Researcher: The target is a bacterial EthD domain-containing protein: MIKVSVLYPAGASSRFDMDYYLATHIPLVGQRLGAAMKKAEIDQGLAGGAPGAPAPFMAAAHMYFDSVEAFQGAFGPHAAEIMGDLPNFTNAQPVLQISQIRQ

The starting design is a 64-residue minibinder: SHVSPEARRQRIRESIDVIKMAAKAIRKIIREYKEADGKGRREALQRIALVILIIAQIVHILIL

How does it sit on the target?

Modeller: Every structure and binding effect here is a computational prediction, not a measurement. On the binder's first helix, R11, E14, V18 and M21 lie along the target from Q72 to A80. On its second, L50 and L53 meet the target loop around Q93, while I54, I58, I61 and L62 cover a hydrophobic patch that includes target F71, F75 and M83. Binder Q57 hydrogen-bonds to the backbone of target P94 and L96.

Researcher: Is V18R predicted to be enhancing, neutral or detrimental for affinity?

Modeller: Strongly detrimental. The first-helix valine rests against target A79 and A80, and with arginine the binder has no reliable placement. A long, charged side chain probably fits poorly against these small nonpolar residues.

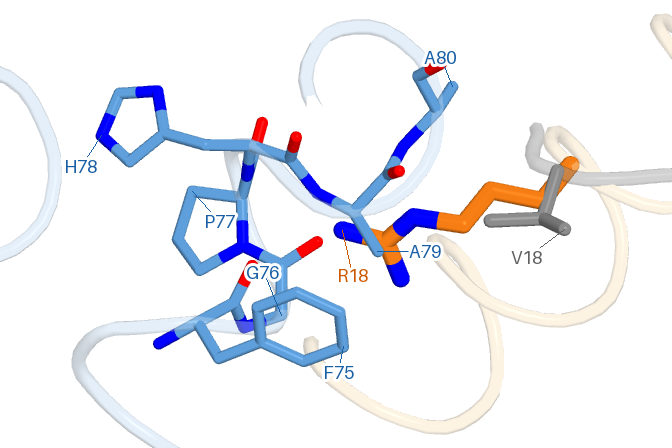
V18R overlaid on the parent's pose near target F75 to A80, with the old side chain gray, the new one orange and target residues blue. Dashes in these pictures mark polar contacts in a single prediction; the text follows the consensus of the predictions, so the two can differ.

Researcher: What's the likely effect of L64Q?

Modeller: Likely a large loss in binding. The binder's terminal leucine only grazes target V68, Q72 and I98, yet glutamine leaves no convincing bound arrangement. Such light contacts don't explain so large an effect.

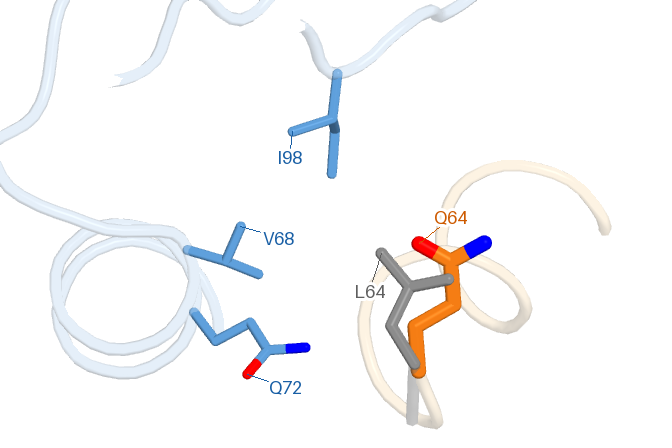
L64Q overlaid on the parent's pose, with target V68, Q72 and I98.

Researcher: Which is predicted to bind more tightly, the E14R variant or the parent sequence?

Modeller: The parent sequence, by far. The first-helix glutamate lies against target G76 and P77, whereas the variant cannot be placed with confidence. Reversed charge or extra bulk could be responsible.

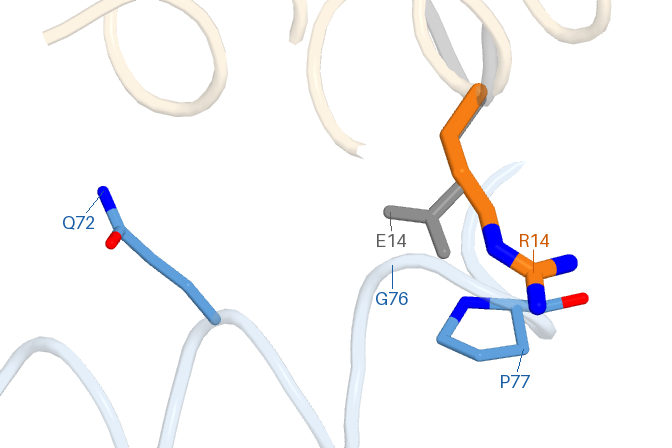
E14R overlaid on the parent's pose, with target Q72, G76 and P77.

Researcher: True or false: R11H with I58L changes binding very little.

Modeller: False; predicted binding deteriorates sharply. Binder R11 contacts target Q72, and binder I58 sits against target F75 and M83. The variant has no dependable pose. With a mutation on each helix, neither can be blamed alone.

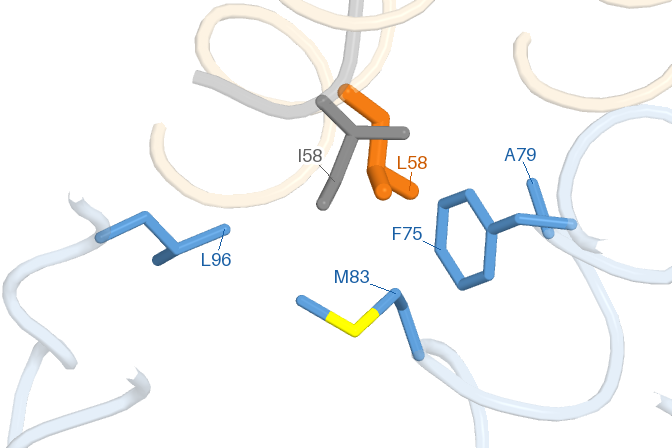
I58L with target F75, A79, M83 and L96.

Researcher: Is M21V an upgrade?

Modeller: No, more of a predicted sidegrade, so the parent sequence stays. Methionine and valine both reach target A80 from the first helix, suggesting that a shorter hydrophobic side chain suffices for that contact.

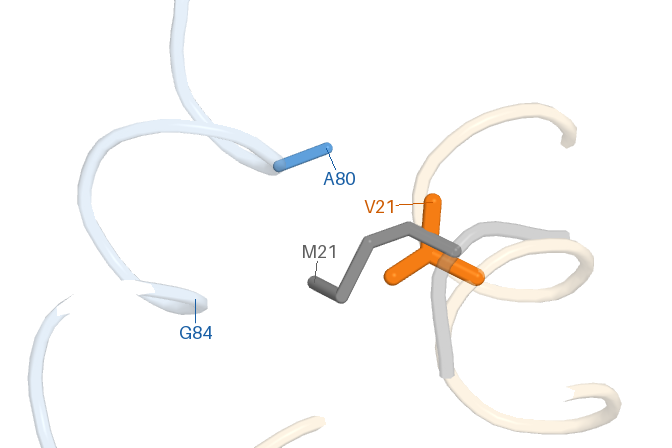
M21V with target A80 and G84.

Researcher: How would you classify the effect of I54T on affinity?

Modeller: Enhancing, as modelled, and this variant becomes the parent sequence. The second-helix isoleucine touches target M83, L86 and P94, while threonine keeps only P94. Fewer contacts don't explain a gain, though a smaller, more polar side chain may sit more comfortably beside the target loop.

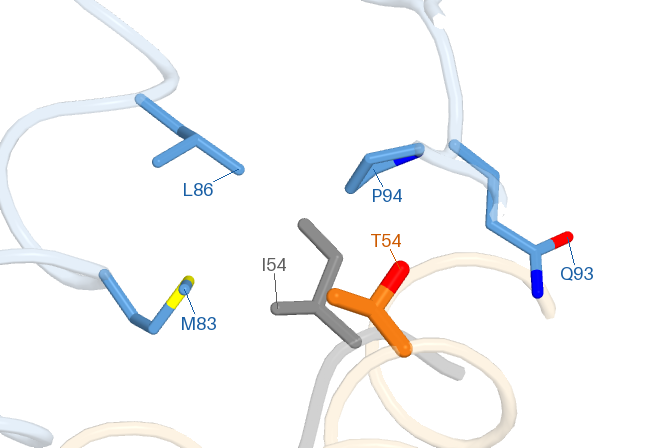
I54T with target M83, L86, Q93 and P94.

Researcher: What is I61L likely to do?

Modeller: Likely no real change, and it isn't kept. Leucine loses isoleucine's contact with target F71 but retains L96, I98 and the backbone hydrogen bond to target Q72. This part of the patch seems to accept either hydrophobic shape.

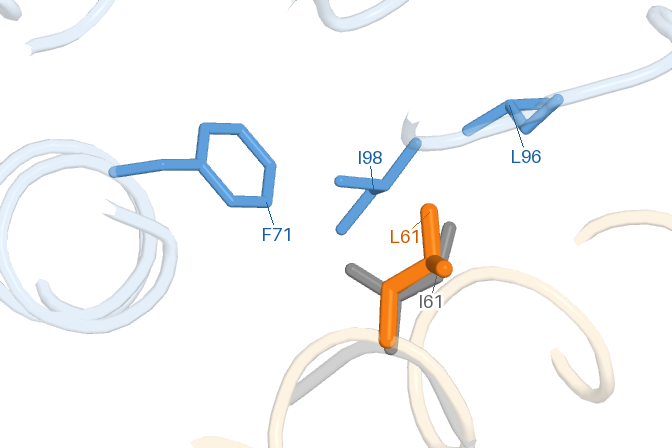
I61L with target F71, L96 and I98.

Researcher: Compare the variant carrying M21L and V51I with the parent sequence: which binds more tightly?

Modeller: The parent sequence is predicted to. There, binder M21 now spans target A80, M83 and G84, while leucine reaches only A80. Binder position 51 makes no lasting contact either way. Losing methionine's reach is a plausible cause, but the two mutations aren't separated.

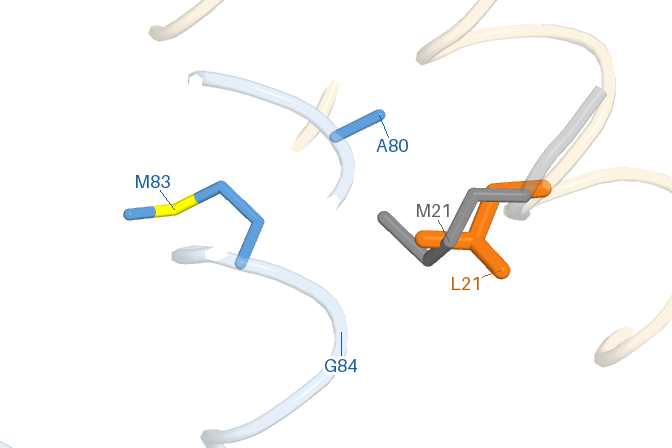
M21L with target A80, M83 and G84.

Researcher: True or false: A25M with L53G makes little difference to binding.

Modeller: False; predicted binding improves greatly, and both are carried forward. On the first helix, A25 has no stable contact, whereas methionine reaches target P87. On the second, glycine gives up most of leucine's contact with target Q93. Binder V18 and I55 also gain contact with target M83, while binder I61 loses target L96. The helices may settle better around that target methionine, but the credit belongs to the pair.

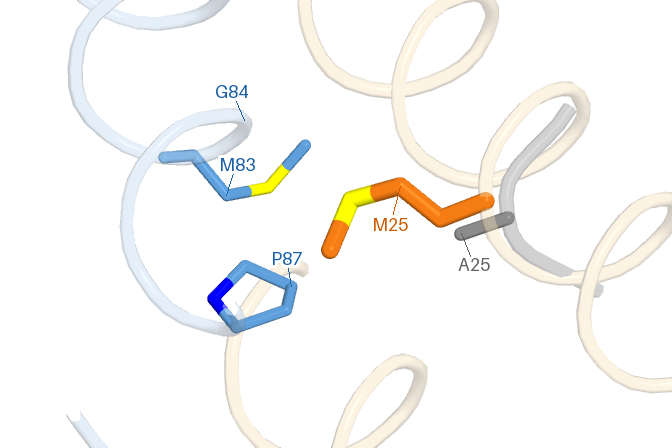
A25M with target M83, G84 and P87.

Researcher: Is L50N an upgrade?

Modeller: Yes, a predicted upgrade, and it joins the parent sequence. Asparagine keeps leucine's contact with target Q93 and adds a hydrogen bond to the backbone of target N91. Binder Q57 also settles against target L96. An amide probably suits this loop because it can pair with exposed backbone, which leucine's side chain cannot.

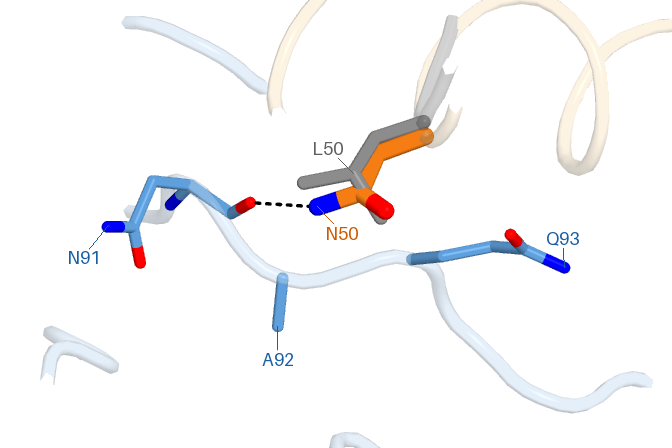
L50N with target N91, A92 and Q93.

Researcher: Classify N50H with L62N: enhancing, neutral or detrimental?

Modeller: Strongly detrimental in the prediction. Histidine preserves the contacts with target N91 and Q93. At binder position 62, however, asparagine loses both the packing against target F75 and the backbone hydrogen bond to target Q72. Binder M25 also loses target M83. A polar group beside the aromatic ring is the likelier culprit, though no variant isolates it.

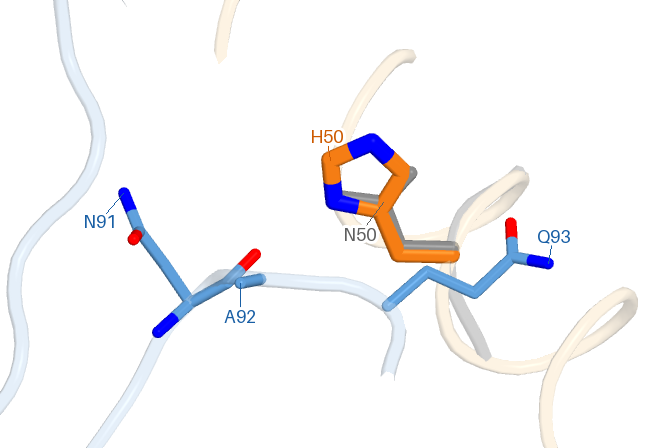
N50H with target N91, A92 and Q93.

Researcher: What's the expected effect of I55A?

Modeller: A gain in binding is expected, and the mutation is kept. Alanine on the second helix still touches target M83, as isoleucine does, and binder M25 gains target G84. Trimming the side chain may let neighbouring residues fit more closely.

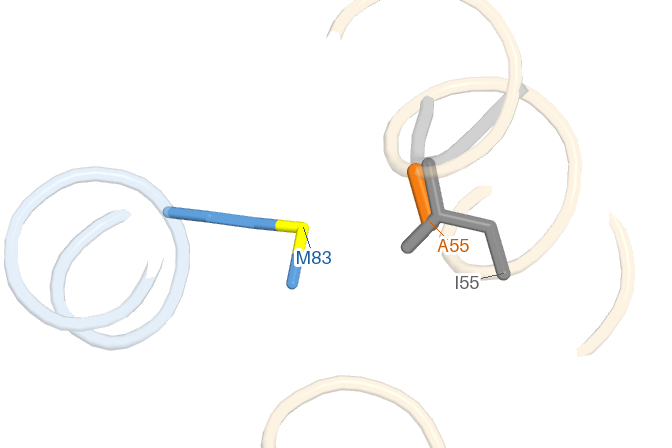
I55A with target M83.

Researcher: Which is modelled as binding more tightly, Q57S or the parent sequence?

Modeller: Neither; they look equivalent, so glutamine stays. Serine still touches target L96 but loses the hydrogen bonds to the backbone of target P94 and L96. Those bonds apparently add little overall, perhaps because they replace bonds to water.

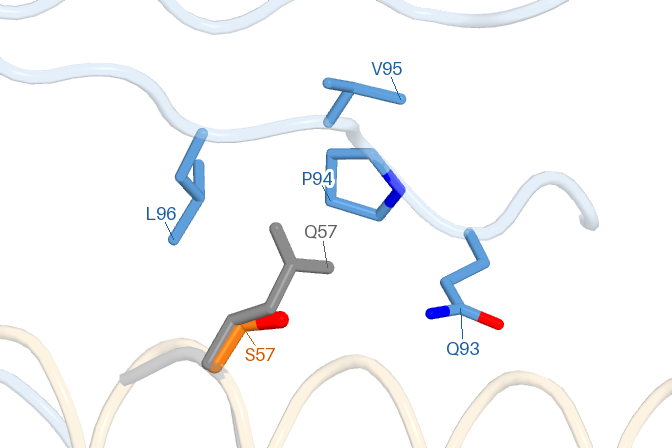
Q57S with target Q93 to L96.

Researcher: True or false: Q57L with I63Y leaves binding much as it is.

Modeller: False; computed binding deteriorates. Leucine keeps target L96 and drops the same hydrogen bonds as serine, so their loss alone is an unlikely explanation. Binder position 63 only brushes target Q72 either way. Binder L64 gains target I98, but binder L62 loses its hold on target Q72 and F75. That shift may be the cost, and either mutation could cause it.

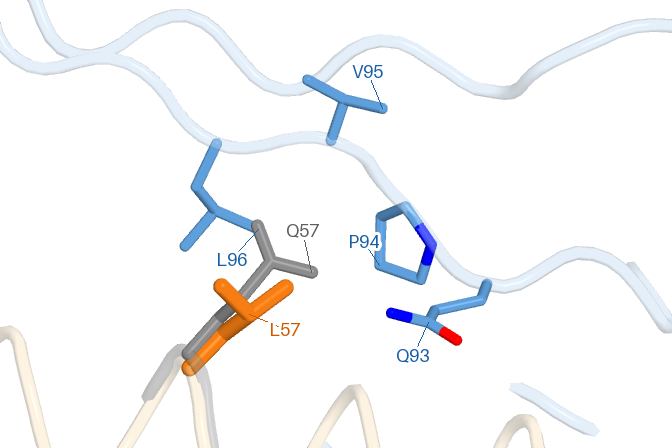
Q57L with target Q93 to L96.

Researcher: Is E14K an upgrade?

Modeller: No, a predicted downgrade. Lysine still lies against target G76 and P77, but binder R11 loses target Q72. Both positive replacements do worse than glutamate, so its negative charge may help position binder R11, about one helical turn away.

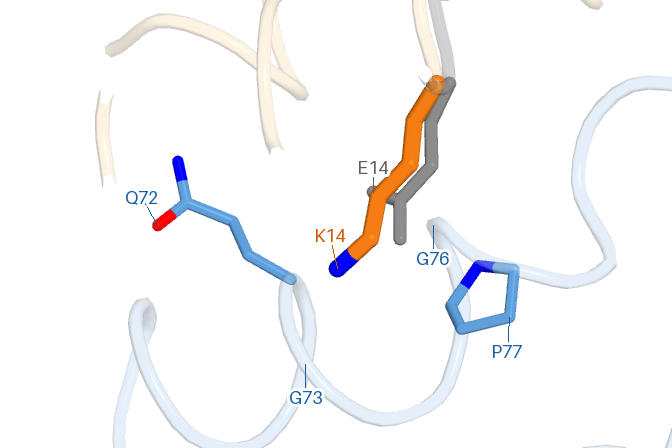
E14K with target Q72, G73, G76 and P77.

Researcher: How would you classify D17N?

Modeller: Neutral for predicted affinity, and not retained. Aspartate and asparagine both just skim target A80 from the first helix, so the charge here seems dispensable.

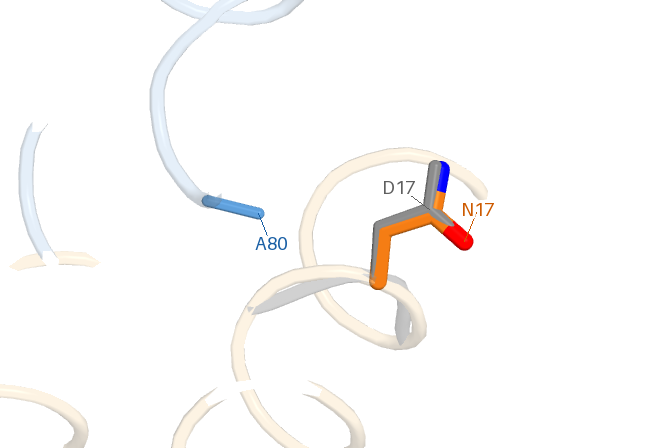
D17N with target A80.

Researcher: What's the likely effect of S1G with I63V?

Modeller: Likely no real change, and neither is kept. Glycine loses serine's faint contact with target E69, while valine, like isoleucine, hardly reaches target Q72. Both positions appear peripheral.

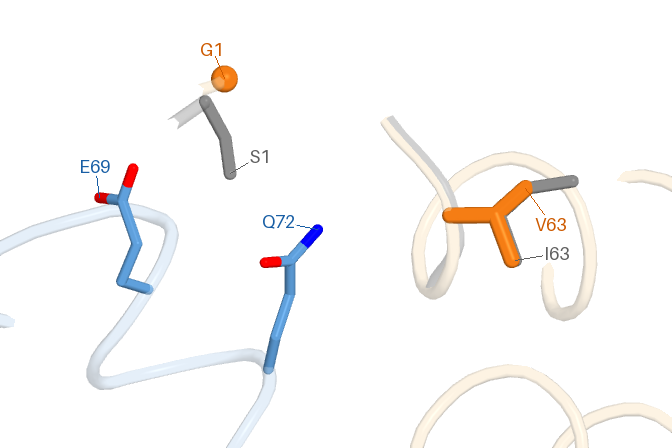
S1G and I63V with target E69 and Q72.

Researcher: Between D17L and the parent sequence, which binds more tightly?

Modeller: Neither; the predictions look equivalent, and aspartate stays. Leucine also only grazes target A80, so its hydrophobic surface probably finds little to bury itself against.

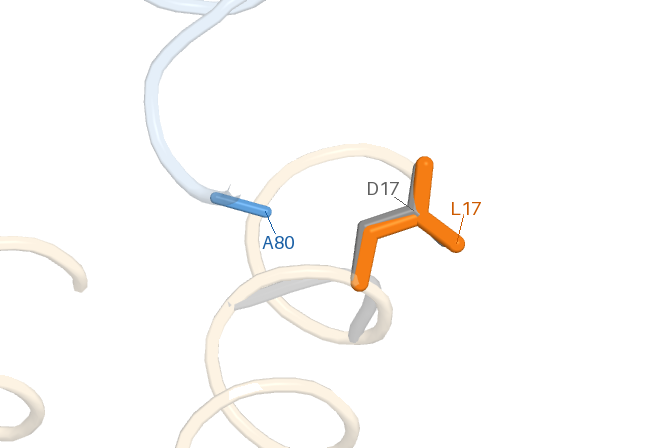
D17L with target A80.

Researcher: True or false: H2N changes binding very little.

Modeller: True, as predicted, and the parent sequence stands. Histidine and asparagine, in the binder's opening loop, both make only glancing contact with target E69.

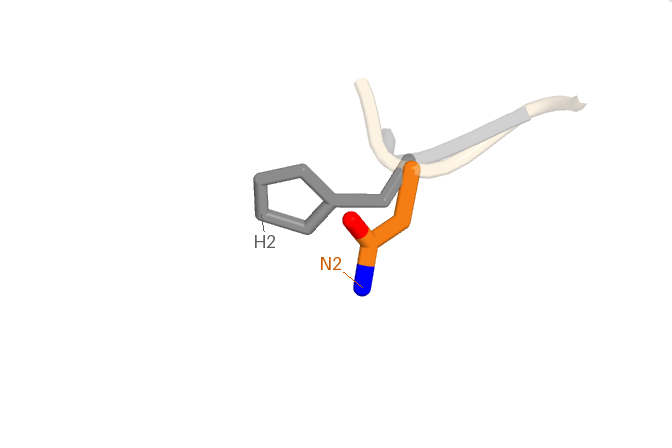
H2N, with no target residue close enough to draw.

Researcher: Which design is best overall?

Modeller: The one carrying A25M, L50N, L53G, I54T and I55A. It is predicted to bind far better than the start, with a confidently modelled interface. Its sequence is: SHVSPEARRQRIRESIDVIKMAAKMIRKIIREYKEADGKGRREALQRIANVIGTAAQIVHILIL

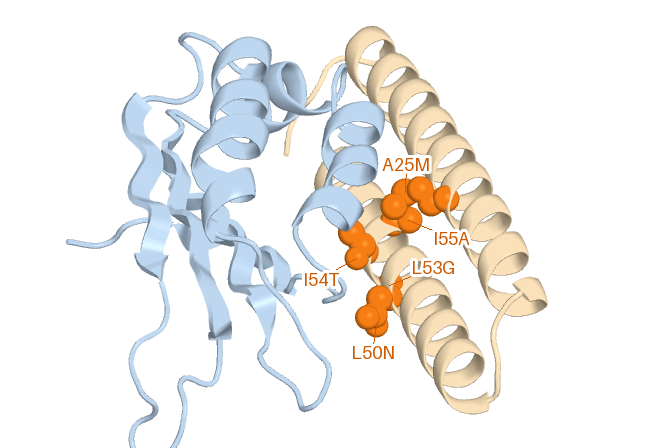
The final complex, with the target pale blue, the binder pale orange and side chains that differ from the start as orange spheres.

Researcher: What does this target want from a binder?

Modeller: The predictions favor nonpolar coverage of the target from A79 to P87, centred on M83. Binder V18, M21 and M25 supply it from the first helix, although M25's benefit is seen only alongside G53. On the second helix, smaller can be better: threonine at 54 and alanine at 55 each beat isoleucine. Hydrophobic binder I58, I61 and L62 cover target F71, F75, L96 and I98, with backbone hydrogen bonds to target Q72.

At the edges, they favor a side chain at binder position 50 that hydrogen-bonds to the target's N91 backbone, and glutamate at binder position 14 near R11. The binder tolerates serine at 57, leucine at 61 and the changes tried at 1, 2 and 17. The predictions argue against positive charge at 14, arginine at 18 and glutamine at 64. They also disfavor R11H with I58L, M21L with V51I, N50H with L62N, and Q57L with I63Y, each judged only as a pair.